# Side-chain replacements in a minibinder against FlgD

The target is the basal-body rod modification protein FlgD from Stappiaceae.

Target sequence: MSITSITQTPQAQAQAGATPIKGSKLTTSDFLQLMVLQLKNQNPTSPSDPNQVMKQMMDLAGYEAQVDTGKKLDAITSSLSALLSGNGLGYIGRTVEAAGDTTALQSGQAKWSYATNGKAQSVKLQVLDEKGAVVFETAGKTDPGKQSFSWDGKDKDGKQLPDGGKYTLKVTALDGNDKAVPTGTTIFGKVTGIDATGDKSVLQIGGISVLMQNVLAVLESK

Starting binder sequence: SDAMEEAVKLAYNLSRIAHAEGDKKAIKAMKELIEIFMSYIDELSQASRMRVASMEQMVRDLENQ

A model of the two together, with the target as the first chain:
Amino acid sequence: MSITSITQTPQAQAQAGATPIKGSKLTTSDFLQLMVLQLKNQNPTSPSDPNQVMKQMMDLAGYEAQVDTGKKLDAITSSLSALLSGNGLGYIGRTVEAAGDTTALQSGQAKWSYATNGKAQSVKLQVLDEKGAVVFETAGKTDPGKQSFSWDGKDKDGKQLPDGGKYTLKVTALDGNDKAVPTGTTIFGKVTGIDATGDKSVLQIGGISVLMQNVLAVLESK
Amino acid sequence: SDAMEEAVKLAYNLSRIAHAEGDKKAIKAMKELIEIFMSYIDELSQASRMRVASMEQMVRDLENQ
């Protein structure tokens, strides 16, 4: 039972067959299970370099996903490689999801997700313009987990606002005692440019700058 | 903390693949990873917190198929 996971070290992994061998096939669920074992038992006297182990797992996951999942997952595999490499050139023209609250109105739509970290009795969603004025307001879902919200660019009077504007989603979640519940947001938007000249690569979503480290996903576009 | 941030990224991206495949065999491991990451939630970046929230939704999607 001291090695119930049998995968606390690379040597134990190799002996237990946890490490893939050439010609051997691991599924995505196998890799997820390997991660569980590693994280639960990460206190061996011979700690693996987490970045090296994760890189090995990512290389195998990318290879296995391409082989097992076919063309319909090619975009996910490519997006994973781009995210891990830090190279932003593959992002141009694609839609990304990124942590943040401000996005551009593109093609008559601005899209966010939001989540509450705790029990909320009410959720209010407000779309703010660059001056902080509320241009649209609606009730949000109080269900746990990540929720989507898409706005068609029409203000509260039904007037269509022009593309290119920057809009912020403000999420106000209250519990049964009218106390604030912590929230988080992501944005969705099409990448229009990249600036890789600094220490950190920056993607452009219209006029919005997004650090690459805040990108959660590259979505298939077109 | 850097290692935990990278672990969240990896788990999230593998979960996206499993979710796209409808792979219900991944549900148990995804739930266990979510529990581990939730025990560190206050130390995670906003991006990683949203990744964990996304994994929770993917589990619900797979369970409701």
């Amino acid at each position: 039972m001291s090695i119930t996971s049998i995968t606390q070290t690379p040597q134990a992994q190799a002996q237990a067959g946890a490490t893939p061998i050439k010609g051997s096939k691991l599924t995505t669920s196998d890799f997820l299970q390997l991660m569980v074992l590693q994280l639960k038992n990460q206190n061996p006297t011979s700690p693996s370099d987490p970045n090296q182990v994760m890189k090995q797992m990512m290389d195998l996951a990318g290879y296995e996903a391409q082989v097992d999942t076919g063309k319909k997952l090619d975009a996910i595999t490519s997006s994973l490689s781009a995210l891990l490499s830090g190279n932003g050139l593959g992002y141009i023209g694609r839609t990304v999801e990124a942590a943040g609250d401000t996005t551009a109105l593109q093609s008559g739509q601005a899209k966010w997700s939001y989540a509450t970290n705790g029990k909320a009795q009410s959720v209010k969603l407000q779309v703010l313009d660059e001056k902080g004025a509320v241009v649209f307001e609606t009730a949000g879902k109080t269900d746990p987990g990540k929720q989507s919200f898409s706005w068609d660019g029409k203000d509260k009077d039904g007037k269509q606002l022009p593309d290119g504007g920057k809009y912020t989603l403000k999420v106000t979640a209250l519990d049964g005692n009218d106390k604030a519940v912590p929230t988080g947001t992501t944005i969705f938007g099409k990448v229009t440019g990249i600036d890789a000249t600094g220490d950190k690569s920056v993607l452009q979503i219209g006029g919005i700058s997004v650090l690459m480290q805040n990108v959660l996903a590259v979505l298939e576009s077109k | 903390s850097d290692a935990m941030e990278e672990a969240v990224k990896l788990a999230y991206n593998l979960s996206r693949i499993a979710h796209a495949e409808g792979d219900k065999k991944a549900i148990k491991a995804m739930k266990e990873l979510i529990e581990i990451f939730m025990s560190y939630i206050d130390e995670l970046s906003q991006a990683s917190r949203m990744r964990v929230a996304s994994m929770e939704q993917m589990v619900r999607d797979l369970e409701n198929q």

All structures and binding effects here are computed, and however plausible, none has been measured.

## Ala3→His

What follows when histidine replaces alanine early in the binder's first helix?

Prediction: A loss against the starting design, which remains the reference. Ala3 rests on target Pro50, whereas histidine lies against target Asp49 and hydrogen-bonds to it, with a backbone hydrogen bond to target Asn51 as well. These added bonds leave the loss unexplained.

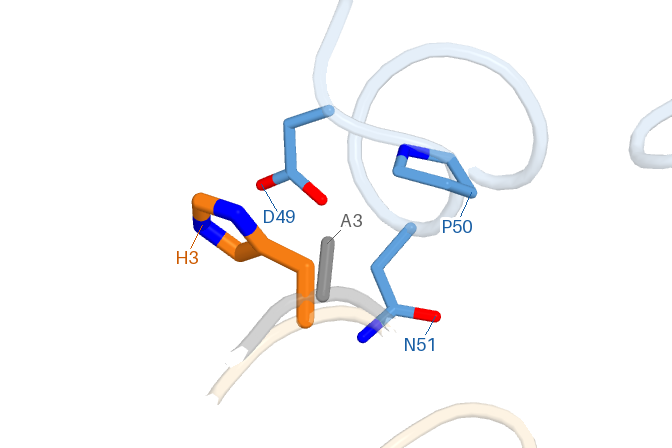
Ala3→His near target Asp49, Pro50 and Asn51, with the old side chain gray, the new one orange and target residues blue. In every panel, a dashed line is a polar contact in that particular model; only those that persist from model to model count as bonds in the text.

## Leu14→Gln + Gln46→Asn

How does a polar group in helix 1 combine with a shorter amide in helix 3?

Prediction: The pair brings a gain and becomes the reference. Leu14 touches target Thr28 and Leu32; glutamine keeps Leu32 and trades Thr28 for Phe31. Gln46 only grazes target Ala99 and Gly184, while asparagine hydrogen-bonds to the backbone of target Thr185, perhaps because the shorter chain positions its amide better. Binder Tyr12 also acquires a hydrogen bond to the backbone of target Leu216. Neither replacement can be credited alone.

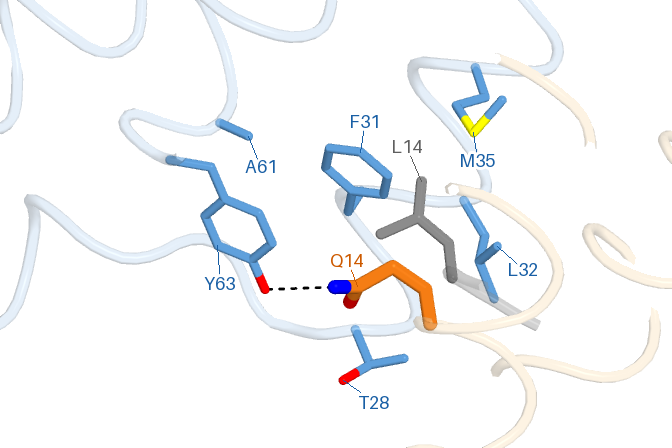
Leu14→Gln beside target Thr28, Phe31 and Leu32.

## Tyr12→Asn + Arg16→Lys

What happens with two smaller side chains in the middle of helix 1?

Prediction: A large loss results, with no reliable binding arrangement. In the reference, binder Tyr12 and Arg16 both hydrogen-bond to the backbone of target Leu216. The replacements may lack the reach or geometry to do so, although lysine preserves the charge.

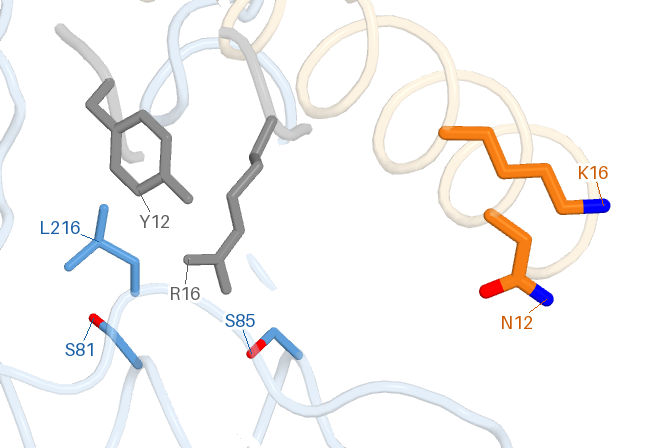
Tyr12→Asn + Arg16→Lys overlaid on the reference pose, near target Ser81, Ser85 and Leu216.

## Arg16→Met + Arg49→Glu

How does the binder fare without these arginines in helices 1 and 3?

Prediction: It suffers a large loss and cannot be placed with confidence. Methionine's side chain cannot donate Arg16's hydrogen bond to the backbone of target Leu216, and glutamate reverses the charge where Arg49 meets target Asn117. Either could be responsible.

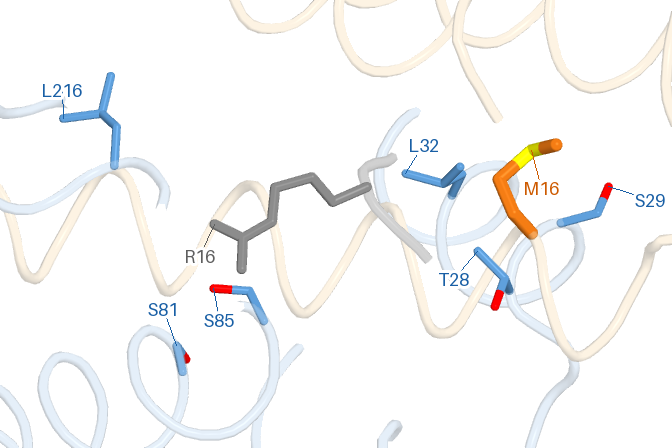
Arg16→Met superimposed on the reference pose, with target Ser81, Ser85 and Leu216.

## Ala11→His + Ser15→Arg

What comes of enlarging two small residues a turn apart in helix 1?

Prediction: The loss is large, and the docking becomes uncertain. Ala11 sits against target Met35, and Ser15 brushes target Leu32. Bulky polar groups probably fit poorly against this hydrophobic helix face.

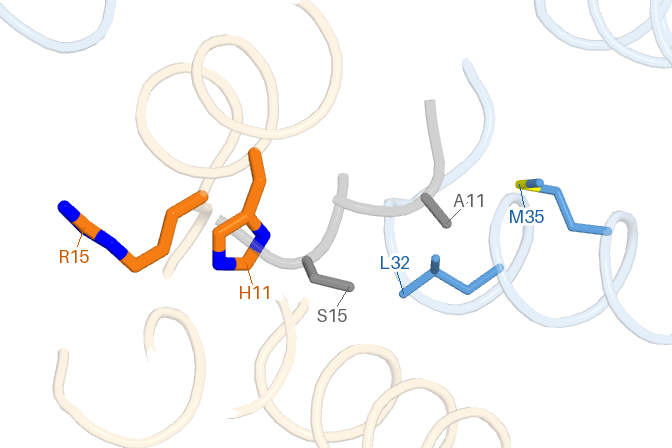
Ala11→His + Ser15→Arg laid over the reference pose, beside target Leu32 and Met35.

## Asn46→Ser

What does exchanging an amide for a hydroxyl do in helix 3?

Prediction: This replacement alone causes a large loss, leaving no dependable pose. Asn46 hydrogen-bonds to the backbone of target Thr185. Serine may be too short for that bond, and since the longer glutamine also lacks it, precise reach seems to matter.

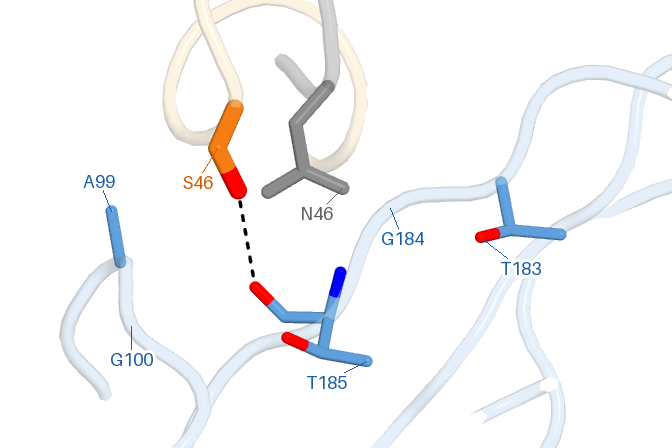
Asn46→Ser near target Ala99, Gly184 and Thr185.

## Met50→Phe

How does an aromatic ring compare with methionine in helix 3?

Prediction: The ring gives a loss. Met50 nestles among target Tyr114, Ala115, Lys146 and Gly184 through Thr186. Phenylalanine keeps most of these, exchanging Tyr114 for Ser113 and Leu216. Although other contacts appear, binder Tyr12 and Ser54 lose their hydrogen bonds to target Leu216 and Lys146, respectively. Flexible methionine may fit these strands with less disturbance.

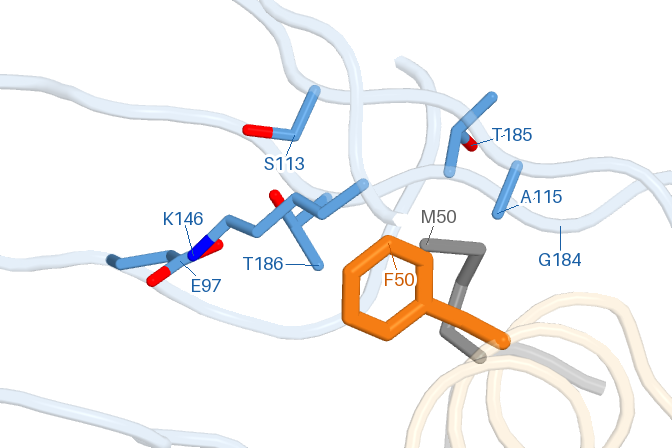
Met50→Phe among target Ser113, Ala115, Lys146 and Thr185.

## Ala26→Arg

What is the effect of a long, charged side chain early in helix 2?

Prediction: A large loss, with no convincing placement on the target. Ala26 lies against target Ser29, where there may be room for little more than a methyl group.

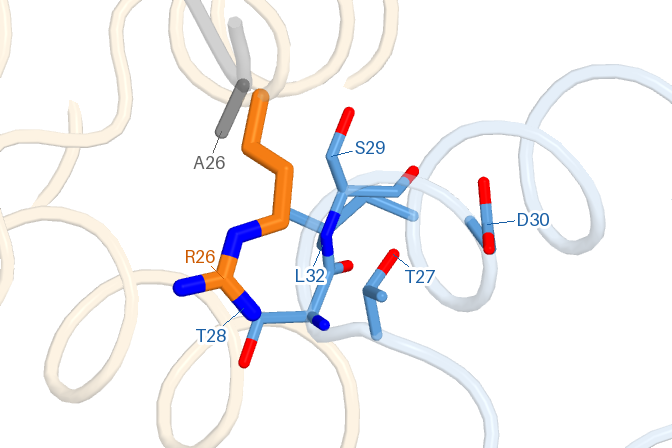
Ala26→Arg overlaid on the reference pose, near target Thr28, Ser29 and Asp30.

## Ala7→Asp + Ala29→Gly

What if helix 1 takes on a charge while helix 2 sheds a methyl group?

Prediction: The candidate shows a large loss, and its pose is unresolved. Ala7 skims target Met35, while Ala29 fits against target Leu32 and Gln33. Aspartate would put charge near a nonpolar side chain; glycine would remove packing and could loosen the helix.

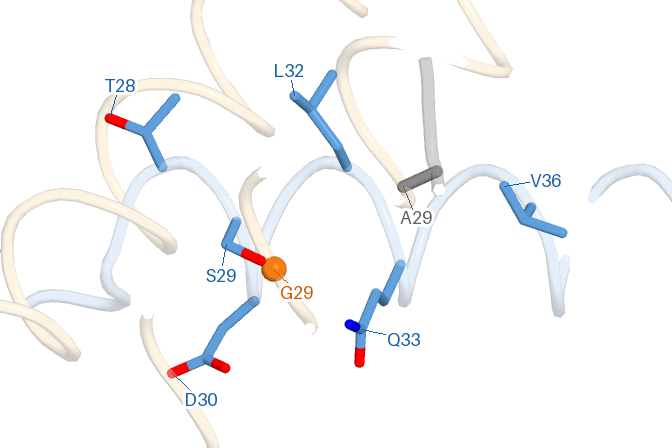
Ala29→Gly superimposed on the reference pose, beside target Leu32 and Gln33.

## Glu32→Pro

How does proline perform in the middle of helix 2?

Prediction: It produces a large loss and no trustworthy complex. Glu32 leans on target Val36 and forms a salt bridge with target Lys40. Proline cannot make that bridge and, probably more importantly, lacks the backbone NH that maintains a regular helix.

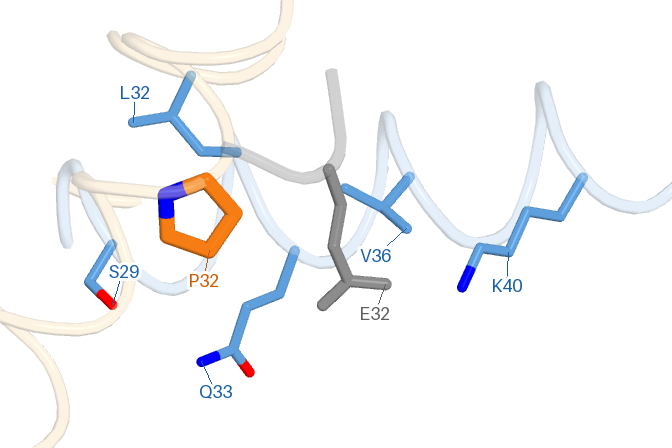
Glu32→Pro laid over the reference pose, near target Val36 and Lys40.

## Ala3→Tyr + Asp42→Glu

What results from a ring in helix 1 and a longer acid in helix 2?

Prediction: Together they bring a large loss, with the binder's position uncertain. Ala3 contacts target Pro50 and Met54, whereas Asp42 hardly reaches target Pro182. Crowding by tyrosine would agree with the histidine result, but its effect is not isolated.

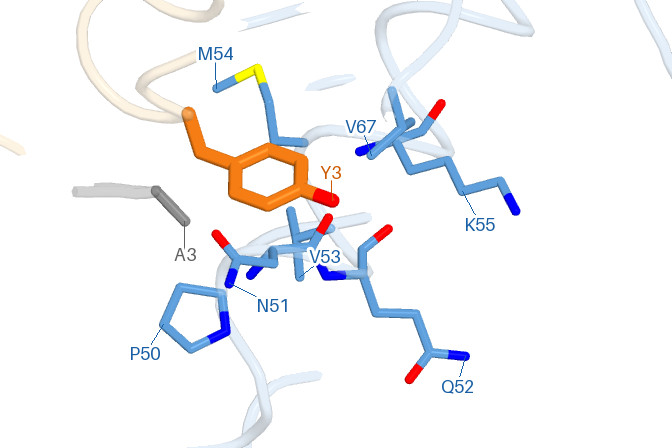
Ala3→Tyr overlaid on the reference pose, beside target Pro50, Val53 and Met54.

## Glu21→Arg + Asp42→Pro

What happens when acids late in helices 1 and 2 are replaced?

Prediction: A gain makes this candidate the reference. Binder residue 21 grazes target Thr28 before and after, and as arginine it also brushes target Asp68. Proline gives up Asp42's faint touch on target Pro182, and binder Met38 leaves target Asn117. Attraction to Asp68 may help, and proline may be tolerated near a helix end, but these sparse contacts explain little.

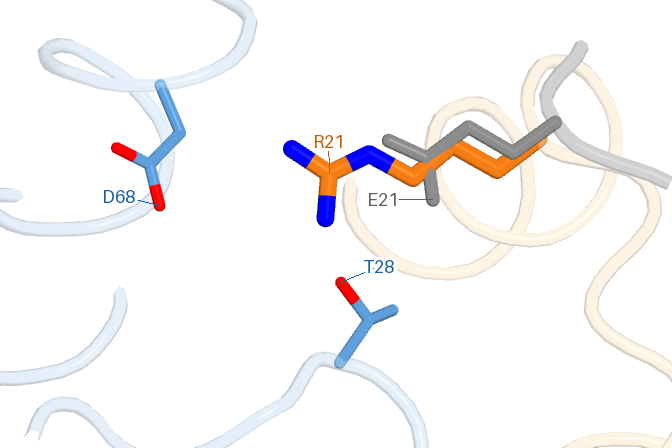
Glu21→Arg with target Thr28 and Asp68.

## Ala29→Asp + Arg49→Lys

How does an acid in helix 2 pair with a different base in helix 3?

Prediction: The outcome is a large loss, without a credible pose. Aspartate may crowd target Leu32 and Gln33, where Ala29 fits. Lysine may miss the hydrogen bond that Arg49 now makes to the backbone of target Thr183.

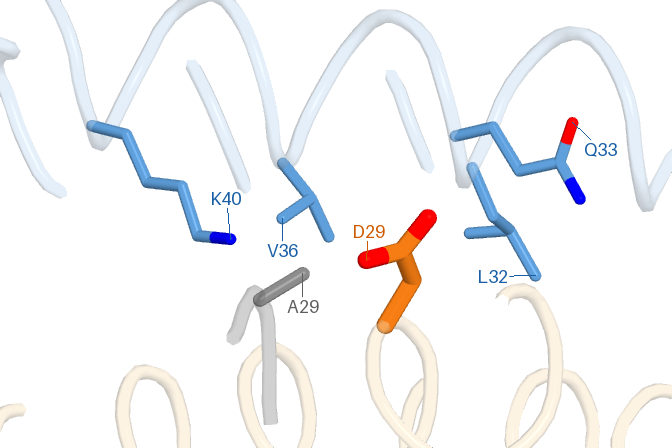
Ala29→Asp near target Leu32, Gln33 and Val36.

## Met30→Ala + Leu33→Phe

What does redistributing hydrophobic bulk along helix 2 do?

Prediction: It leads to a loss. Alanine drops Met30's light contact with target Leu32. Phenylalanine retains Leu33's target partners, Leu32, Met35 and Val36, and adds Leu39 and Met57. However, binder Ala11 parts from target Met35, and binder Phe37 from target Leu39, suggesting that the ring displaces its neighbors.

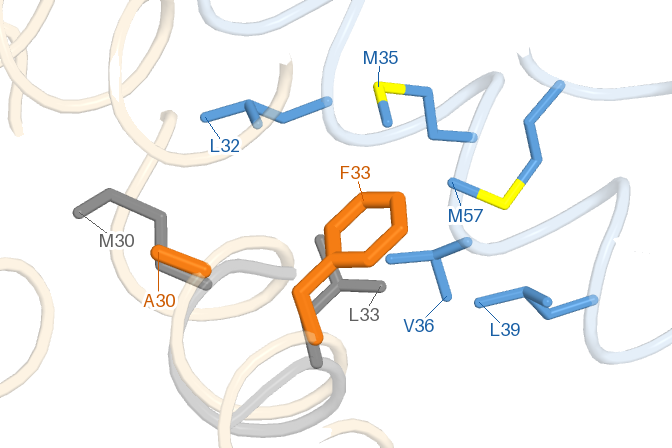
Met30→Ala + Leu33→Phe against target Leu32, Met35, Val36, Leu39 and Met57.

## Glu32→Gln

What follows when this helix 2 acid becomes a neutral amide?

Prediction: The result is a gain, and the candidate takes over as the reference. Glutamine stays against target Val36 but gives up the salt bridge to target Lys40, so the bridge appears dispensable. A neutral group may sit more comfortably beside valine while, unlike proline, preserving the helix.

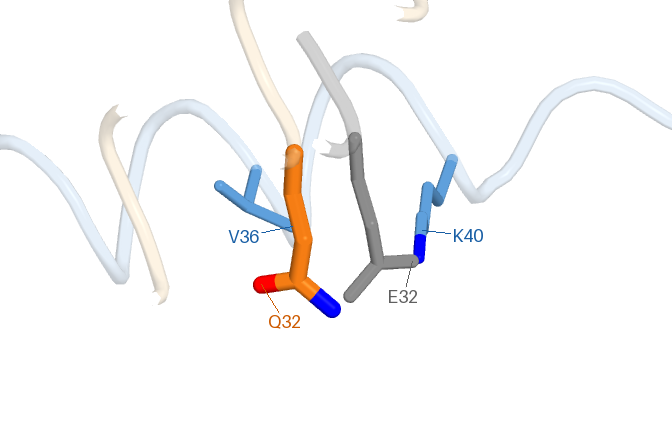
Glu32→Gln beside target Val36 and Lys40.

## Glu6→Ser + Arg49→Phe

How do a small hydroxyl in helix 1 and a ring in helix 3 fare?

Prediction: They incur a large loss. Serine meets target Met58 in place of Glu6's glancing contacts with Met57 and Ala61. Arg49 only skirts target Asn117, Pro182 and Thr183, whereas phenylalanine presses on target Ala115, Thr116 and Pro182 through Gly184. The binder shifts and its Leu10 leaves target Phe31 and Met35, which may outweigh the new packing.

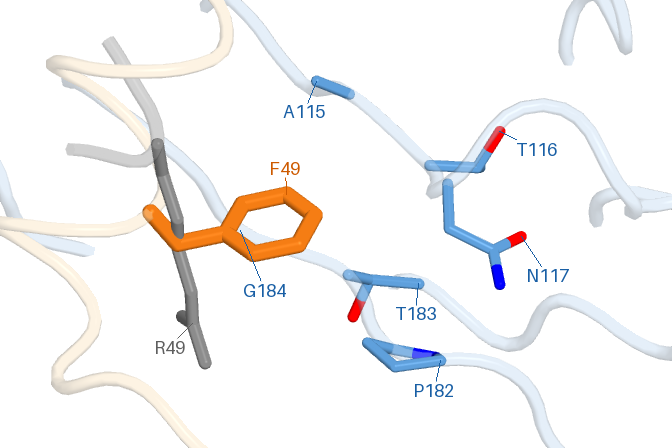
Arg49→Phe near target Ala115, Pro182 and Thr183, with the old binder laid onto the new pose.

## Ala3→His + Arg49→Phe

What if the same ring accompanies histidine in helix 1?

Prediction: Again the loss is large. Binder residue 3 moves from target Val53 and Met54 to Met54 and Met58, while phenylalanine settles on target Ala115, Asn117, Thr183 and Gly184. In the shifted pose, binder Leu10 and Ala11 lose target Met35, and Leu10 also loses Phe31. Phe49 is a shared suspect, though histidine is unfavorable by itself in the starting design.

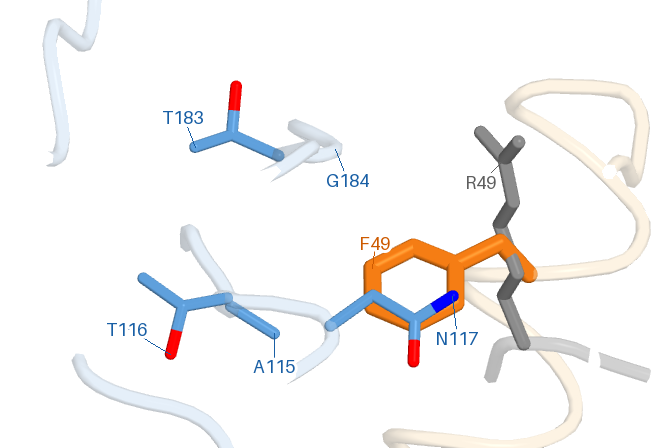
Arg49→Phe beside target Ala115, Asn117 and Gly184, with the old binder superimposed on the new pose.

## Glu6→Ser + Gln57→Asn

What comes of shortening polar side chains in helices 1 and 3?

Prediction: A large loss leaves the reference in place. Binder residue 6 swaps light contact with target Met57 and Ala61 for a brush with Thr28. Gln57 scarcely meets target Lys146; asparagine lies against it and Gly145 and hydrogen-bonds to the Lys146 backbone. Yet the binder moves, pulling its Ala3 off target Val53 and Met54 and its Leu10 off target Phe31, plausibly the greater cost.

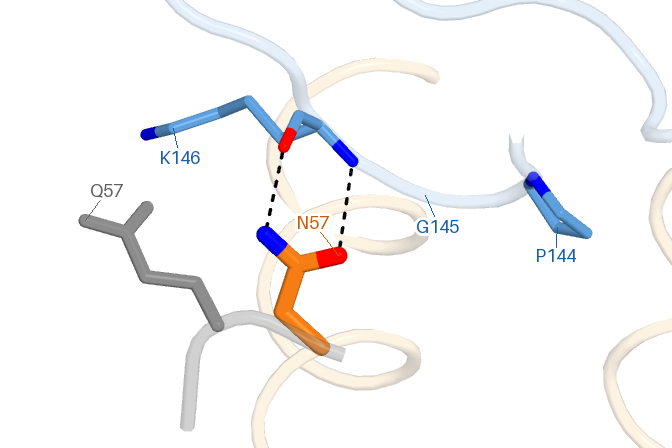
Gln57→Asn near target Pro144, Gly145 and Lys146.

## What FlgD wants from a binder

The best design carries Leu14→Gln + Glu21→Arg + Glu32→Gln + Asp42→Pro + Gln46→Asn, a large predicted gain over the start, with a confidently modelled interface.

Final binder sequence: SDAMEEAVKLAYNQSRIAHARGDKKAIKAMKQLIEIFMSYIPELSNASRMRVASMEQMVRDLENQ

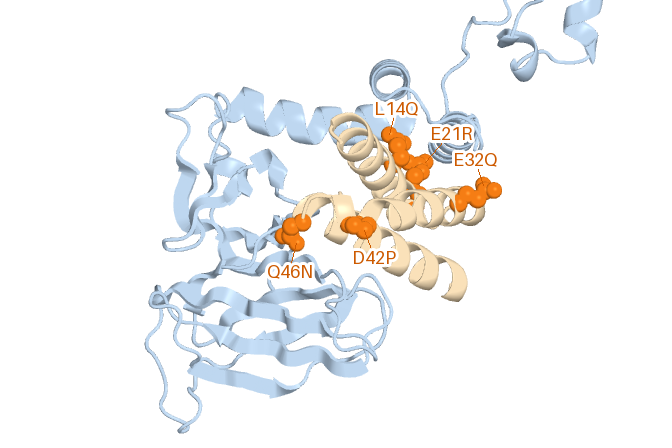
The final complex, with the target pale blue, the binder pale orange and the replaced side chains as orange spheres.

Against the target's helices, the predictions favor close hydrophobic packing: binder Leu10 on target Phe31 and Met35, and binder Leu33, Ile36 and Phe37 along the face from target Leu32 to Leu39. Small alanines appear to suit binder positions 3, 11, 26 and 29, with the clearest evidence at 3 and 26. Neutral amides also fit, with binder Gln32 on target Val36 and binder Gln14 hydrogen-bonded to target Glu64.

Against the target's strands, they favor flexible Met50 on the binder, accompanied by well-placed hydrogen bonds from binder Asn46, Tyr12 and Ser54 to target Thr185, Leu216 and Lys146, respectively.

They disfavor bulk at the alanine sites, proline in the middle of helix 2, and new local contacts that come at the expense of helix 1 packing. Keeping binder Arg49 also looks prudent, although it is never replaced alone.